# Substitutions in a minibinder against a glutathione transferase

Target, a glutathione transferase from Alphaproteobacteria: MIELFGSDYSVYVRSARLTLEEKGIDYTLCPIDVFAPGGPPDSYLALNPFAKIPTLRHGTFVIYETGAILRYVDEQLEGPALQPDDIQVRARMNQILSILDAYAYSTLVWEIYVERVVKPRDGSAPDEVRISSAIGQARRIVTALEELTRSGPFLLGNQLTLADCHAASMMHLFQQAEEGALLLKSAPVLSRWLEMFRSRASFVKTAPTAGD

Starting binder, 72 residues: SPEVDNMTPKELEIVTEIAEAAGRRLLARFKAEKDPGRKEYLRSAMREQLKILSQYAGEDNEVIQELKKYSA

Modelled complex:
């Protein structure tokens, strides 16, 4: 039994859900609200000392950190391989995963998507200077990903990899901000990839209930 | 600037458009705001936005001219 602890609105949780779906693995999404008053329950802190989502439990084995989860799912569970056999292609996969964790999550999701899309939904004004200050880095991230992306159909060519599963969740949110949509016009290969990936059954099945 | 030197003309057009739109939104909020404290906060934000937009556009830019006028 695979239990995935998290919330359907989280980009990192969606990355894990996309990976499980592309492997054809049945799992249970166990709800954890990390924004609950007082934080998540003590029973969750026993599984993840950093109080973050996702955490995956496979029988008695418990693992947190999205990158570790994605690789465990791919290597331990049945289904199509999501990591390239070629060492240099796998290095490109890992390079993209690192860019996503080190730069894309904070810049594209928090500094741009949350400010432009989420805050107004909650009645708060976007921090326009925060968004504008992030645009230079957002451009560098988009350009770097465009240069690293092959002509398709997937980010690294003909094989769907963990890079696709992890990038799609973040880039989908980024695209919903008008700034993200505009910047993606300068990245035609990445834009075409995102349009294709959003049509996959895995992406449709993992859509959050709130419609993001 | 070093940032501009590393941009294609298309990229520069896009980042300029984004920065102009942010400036226009700040200008609109400033003009509508009646509370002196919030109005002063918005004036400070417009000064910061002017610095950002000036990285991408020159003195003849309409939004730069507006930001200078209302953030003075």

The site lay mainly on two helical stretches of the target, E128 to T143 and E178 to S186. Binder helix 2 laid I14, V15 and I18 against a hydrophobic patch of target I135, L182 and L183. At one end, binder E3 and E11 formed salt bridges with target R140 and R139, respectively. At the other, binder R25 and L26 met target E128, while helix 3 covered target V129, S132 and S133.

All structures and binding outcomes here were computed, and none was measured. Each mutant was built on the current lead, initially the starting binder, and compared with it.

## Helix 2 and the outer helices

A22→E was predicted to diminish binding sharply. Binder A22 had only grazed target E128 and S132, and with glutamate there the complex could not be modelled reliably. A longer, negative side chain probably had little room and poor electrostatics beside target E128.

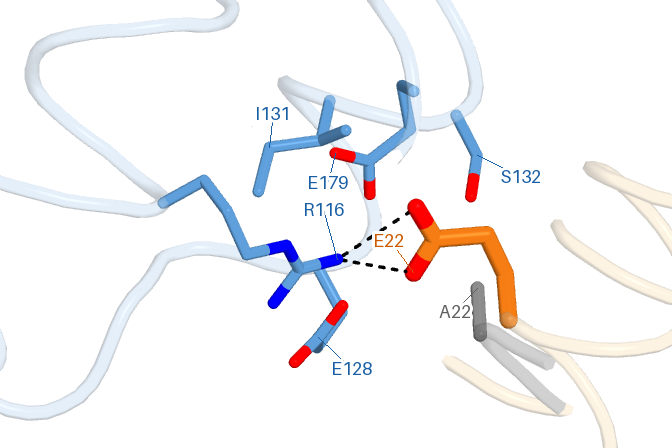
A22→E near target R116, E128, I131, S132 and E179, with the old side chain gray, the new one orange and target residues blue. The close-ups each come from a single predicted structure, whose polar contacts are dashed; a bond that most other predictions lack is treated as absent in the text.

With E66→Q, predicted binding was essentially unchanged. Neither side chain made a lasting target contact from binder helix 4, so the lost charge seemed to matter little. The starting binder remained the current lead.

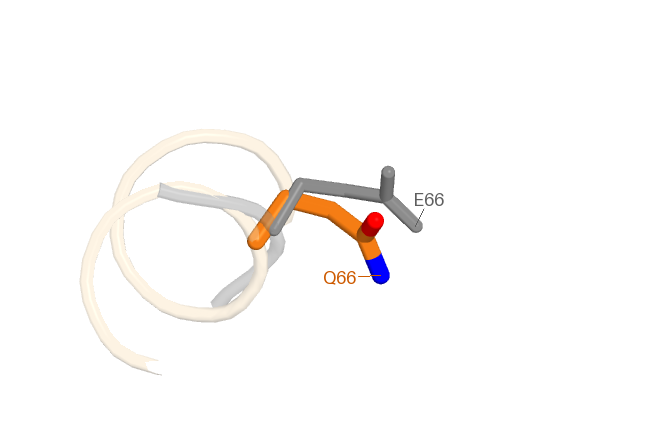
E66→Q, with no target residue near enough to be drawn.

L26→Y greatly reduced predicted binding. Binder L26 had rested against target E128. Tyrosine kept that contact, reached target V129 and hydrogen-bonded to its backbone, while binder I14 and V15 picked up target K185 and R139, respectively. These added contacts did not explain the loss, though the rigid ring may have been awkward to accommodate.

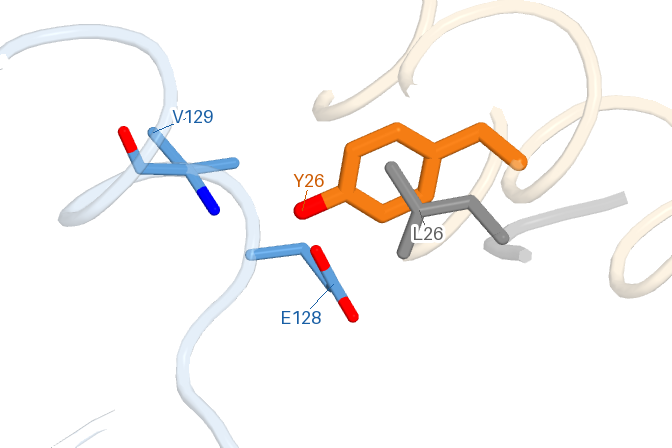
L26→Y beside target E128 and V129.

Predicted binding fell steeply with I14→F. The binder's isoleucine had nestled against target L182 and L183, whereas the mutant gave no dependable binding geometry. Phenylalanine is also hydrophobic, so the likely difficulty was its size and flat shape.

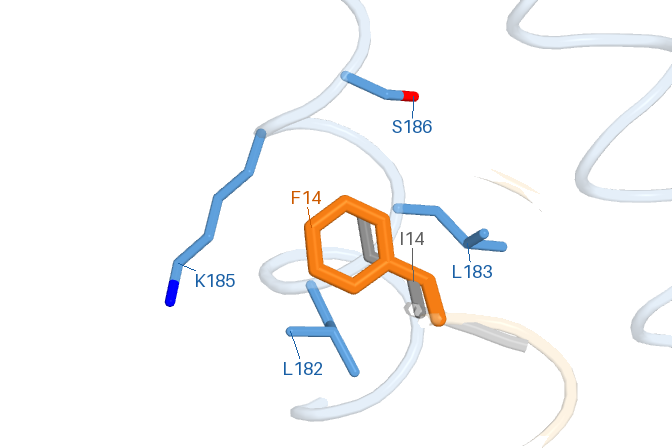
I14→F with target L182, L183, K185 and S186.

For R25→Q, predicted binding was much reduced. Binder R25 had formed salt bridges with target E128, E178 and E179, despite lying near the positive target R116. Glutamine left the binder's placement uncertain, suggesting that a shorter, neutral hydrogen-bonding group could not satisfy this acidic cluster.

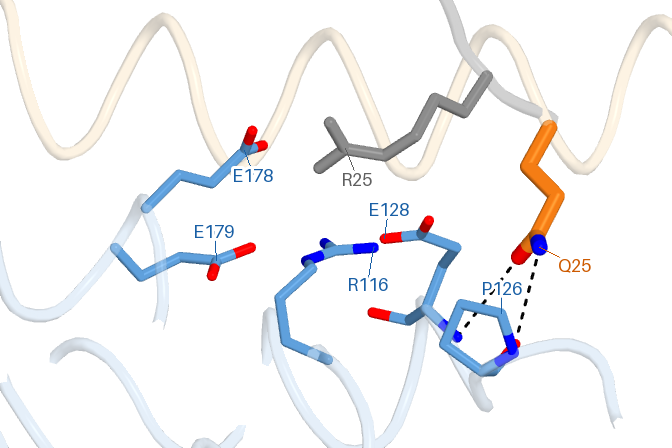
R25→Q among target R116, P126, E128, E178 and E179.

A22→Q was predicted to diminish binding severely. The alanine's light contact with target E128 and S132 gave way to an unreliable model of the complex. Because glutamine is neutral and about as large as glutamate, bulk looked like the shared problem at this position.

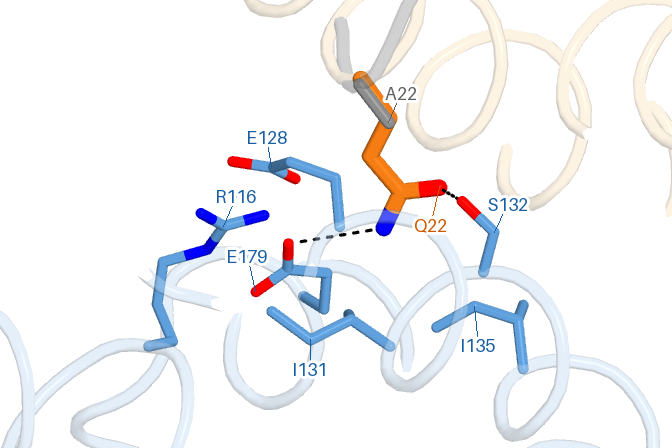
A22→Q with target R116, E128, I131, S132, I135 and E179.

R25→M left predicted binding far weaker, and no convincing bound arrangement emerged. Methionine could mimic the greasy stem that arginine laid against target E128, but could form none of its salt bridges. Together with the glutamine mutant, this pointed to a need for arginine's charge, perhaps along with its reach.

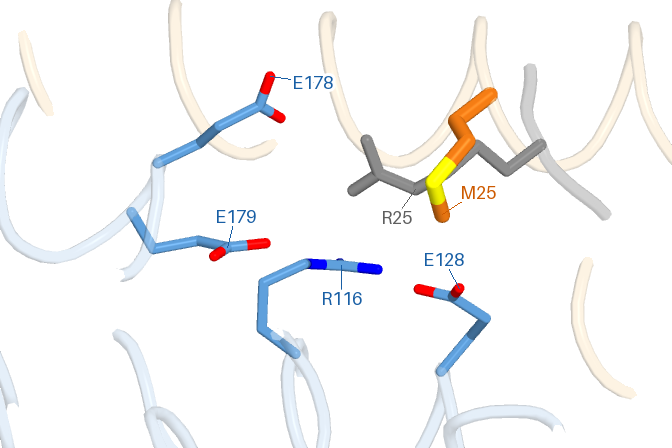
R25→M with target R116, E128, E178 and E179.

P2→E made little difference to predicted binding. This position in binder helix 1 had no persistent target contact as either residue. Binder V15 gained a contact with target R139, without evident benefit, and the substitution was not kept.

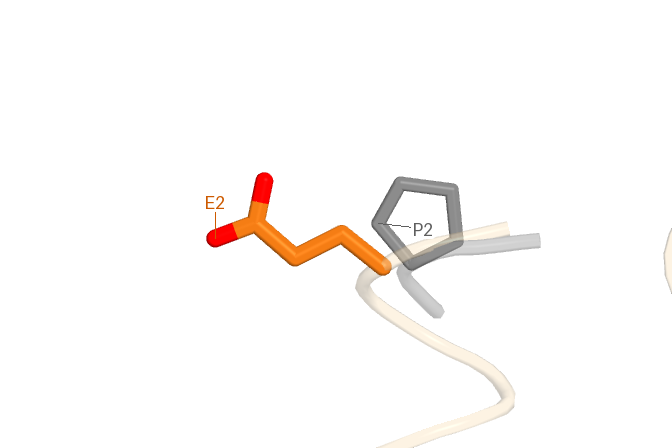
P2→E, with no target residue close enough to show.

L26→W caused a large drop in predicted binding. Where the binder's leucine had leaned on target E128, tryptophan yielded no trustworthy complex. Both aromatic replacements had fared badly, which suggested that this spot suited a smaller aliphatic side chain.

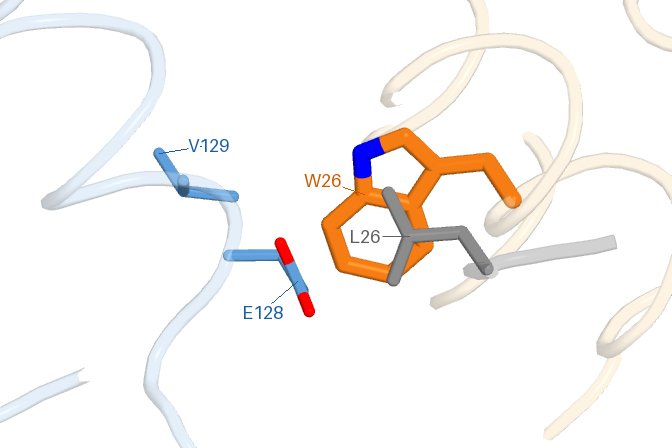
L26→W beside target E128 and V129.

## Around target I135 and L182

E17→Y improved predicted binding. Binder E17 had only brushed target L182, while tyrosine lay firmly against it. The ring probably covered the leucine better, and removing a negative charge near target E178 may also have helped. Binder V15 again touched target R139, but that had happened in mutants with no gain. E17→Y became the current lead.

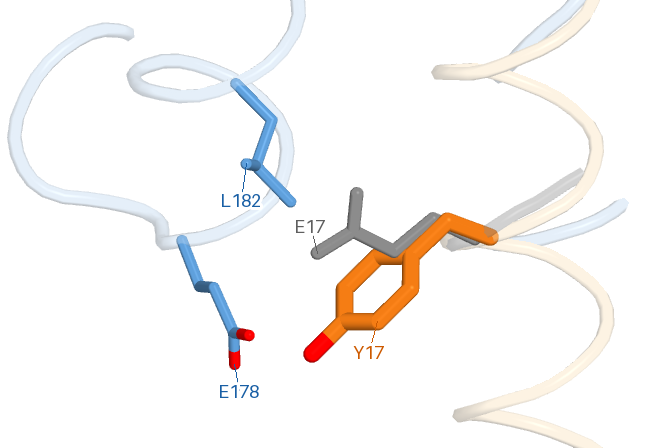
E17→Y with target E178 and L182.

With I18→E, predicted binding was drastically reduced. Binder I18 had sat among target I135, E179 and L182, and the mutant could not be placed with any certainty. Glutamate would put a charge into a hydrophobic patch and next to another acid, both plausible penalties.

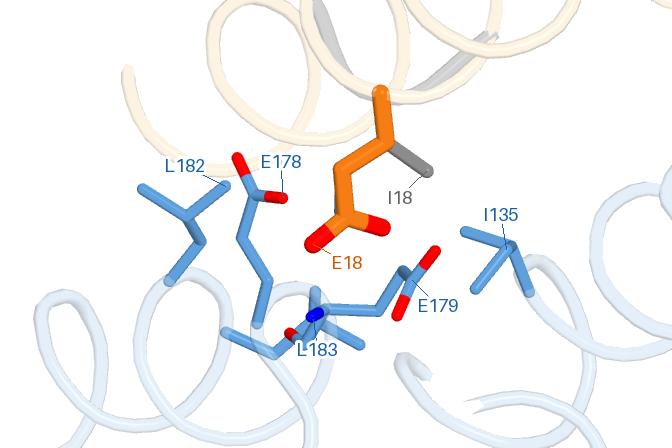
I18→E, laid onto the earlier design's pose, with target I135, E178, E179, L182 and L183.

V15→M was predicted to diminish binding. Methionine touched target I135 and R139 just as the binder's valine had, but binder I52 lost its contact with target S133. The longer side chain may have shifted the binder enough to loosen helix 3.

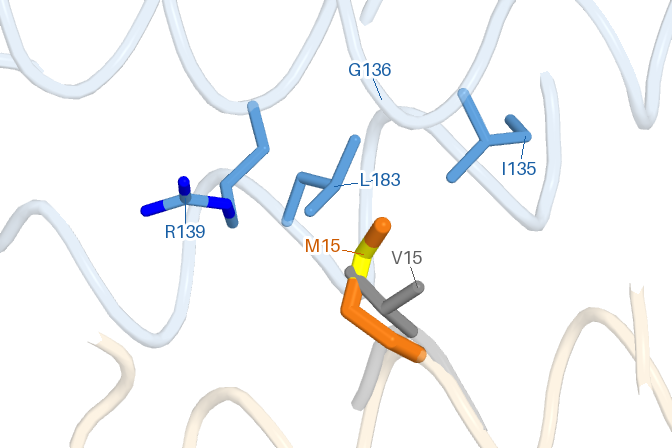
V15→M with target I135, G136, R139 and L183.

## Facing target D127 to S132

A45→Q was predicted to boost binding. From binder helix 3, alanine had scarcely reached target V129. Glutamine settled against that valine and hydrogen-bonded to target D127, its methylene groups and amide apparently suiting a nonpolar surface next to an acid. The current lead now carried E17→Y + A45→Q.

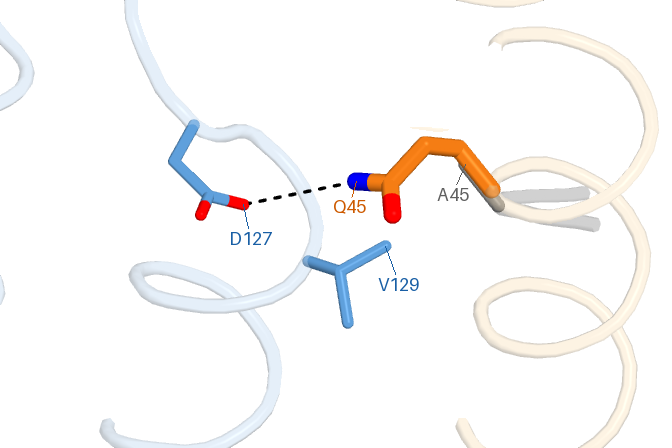
A45→Q with target D127 and V129.

Predicted binding improved with A19→T. Threonine, like the alanine before it, made only glancing contact with target S132, so its own contacts did not explain the gain. Binder A22 now sat more firmly against target E128, hinting at a small adjustment of helix 2. The substitution joined the current lead.

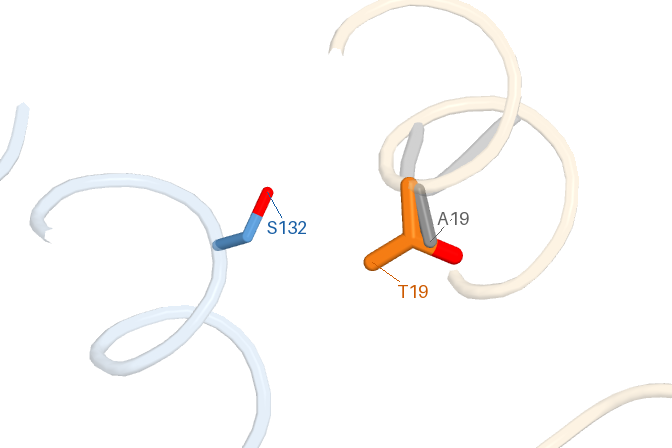
A19→T beside target S132.

## The middle of helix 2 and the start of helix 3

I18→F reduced predicted binding. Phenylalanine kept the binder's contacts with target E179 and L182 but exchanged target I135 for E178, and binder Y17 lost its hold on target L182. The ring seemed to fit the patch less well than isoleucine and to disturb its neighbour. Glutamate had done more harm, although in an earlier lead.

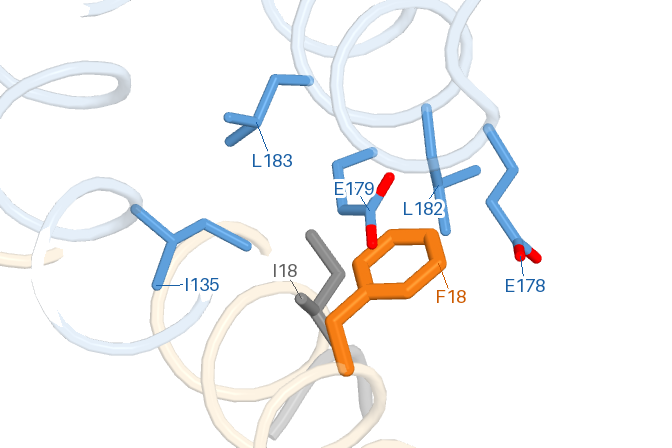
I18→F with target I135, E178, E179, L182 and L183.

A22→S left predicted binding about the same. Serine kept the alanine's contact with target E128 and added hydrogen bonds to target E128 and S132, while binder R25 came up against target R116. The new bonds may only have repaid the cost of taking a hydroxyl out of water. Tolerance of serine fitted a size limit here, and the current lead kept alanine.

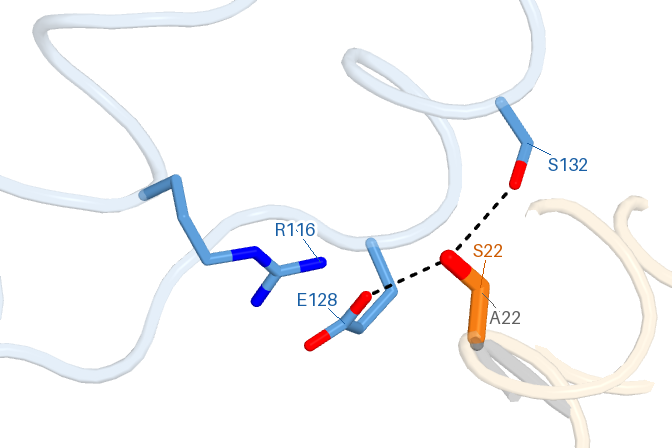
A22→S with target R116, E128 and S132.

For G37→A, predicted binding was effectively unchanged. Alanine generally favors a helix more than glycine does, but neither residue engaged the target from this part of binder helix 3. The substitution was not carried forward.

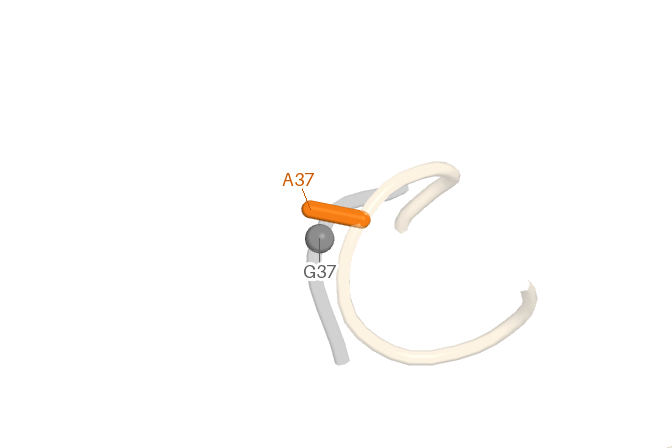
G37→A, with no target residue within drawing range.

## The final complex

The best design carried E17→Y + A19→T + A45→Q. Its predicted binding was greatly improved over the start, and its interface was modelled with confidence.

Final binder: SPEVDNMTPKELEIVTYITEAAGRRLLARFKAEKDPGRKEYLRSQMREQLKILSQYAGEDNEVIQELKKYSA

Most starting contacts persisted, although binder R25 now bridged target E128 and E178 without E179. Binder K10 also lay against target S186, and binder R29 hydrogen-bonded to the backbone of target P126.

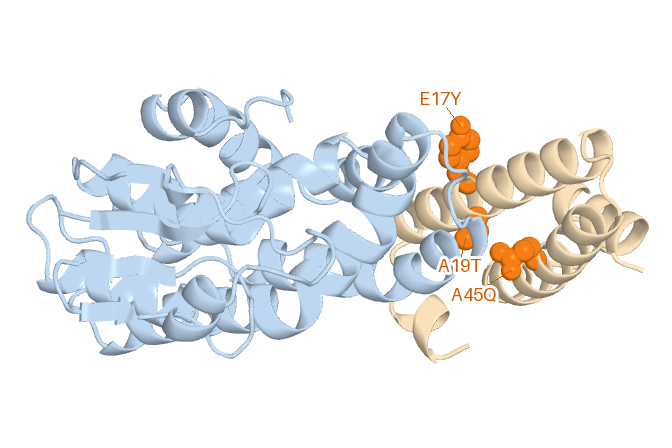
The whole final complex, with the target pale blue, the binder pale orange and side chains that differ from the start as orange spheres.

## What this target wants from a binder

The predictions favored branched aliphatic side chains against target I135, L182 and L183: isoleucine at binder positions 14 and 18 and valine at 15. Near target E128, they favored arginine at binder position 25 for the acidic cluster, leucine at 26, and a small alanine or serine at 22.

Predicted gains came from positions that had made only faint contact. Binder Y17 covered target L182, binder Q45 reached target D127 and V129, and binder T19 helped for less clear reasons. Binder E3, M7 and E11 held the region of target R139, R140 and T143, and binder E48, Q49 and I52 held target V129, S132 and S133, but none of these was varied.

The models argued against aromatic rings at binder positions 14, 18 and 26, the longer methionine at 15, long side chains at 22, an acid at 18 and loss of the arginine at 25. Substitutions away from the interface offered no predicted benefit, and extra contacts or hydrogen bonds did not by themselves ensure one.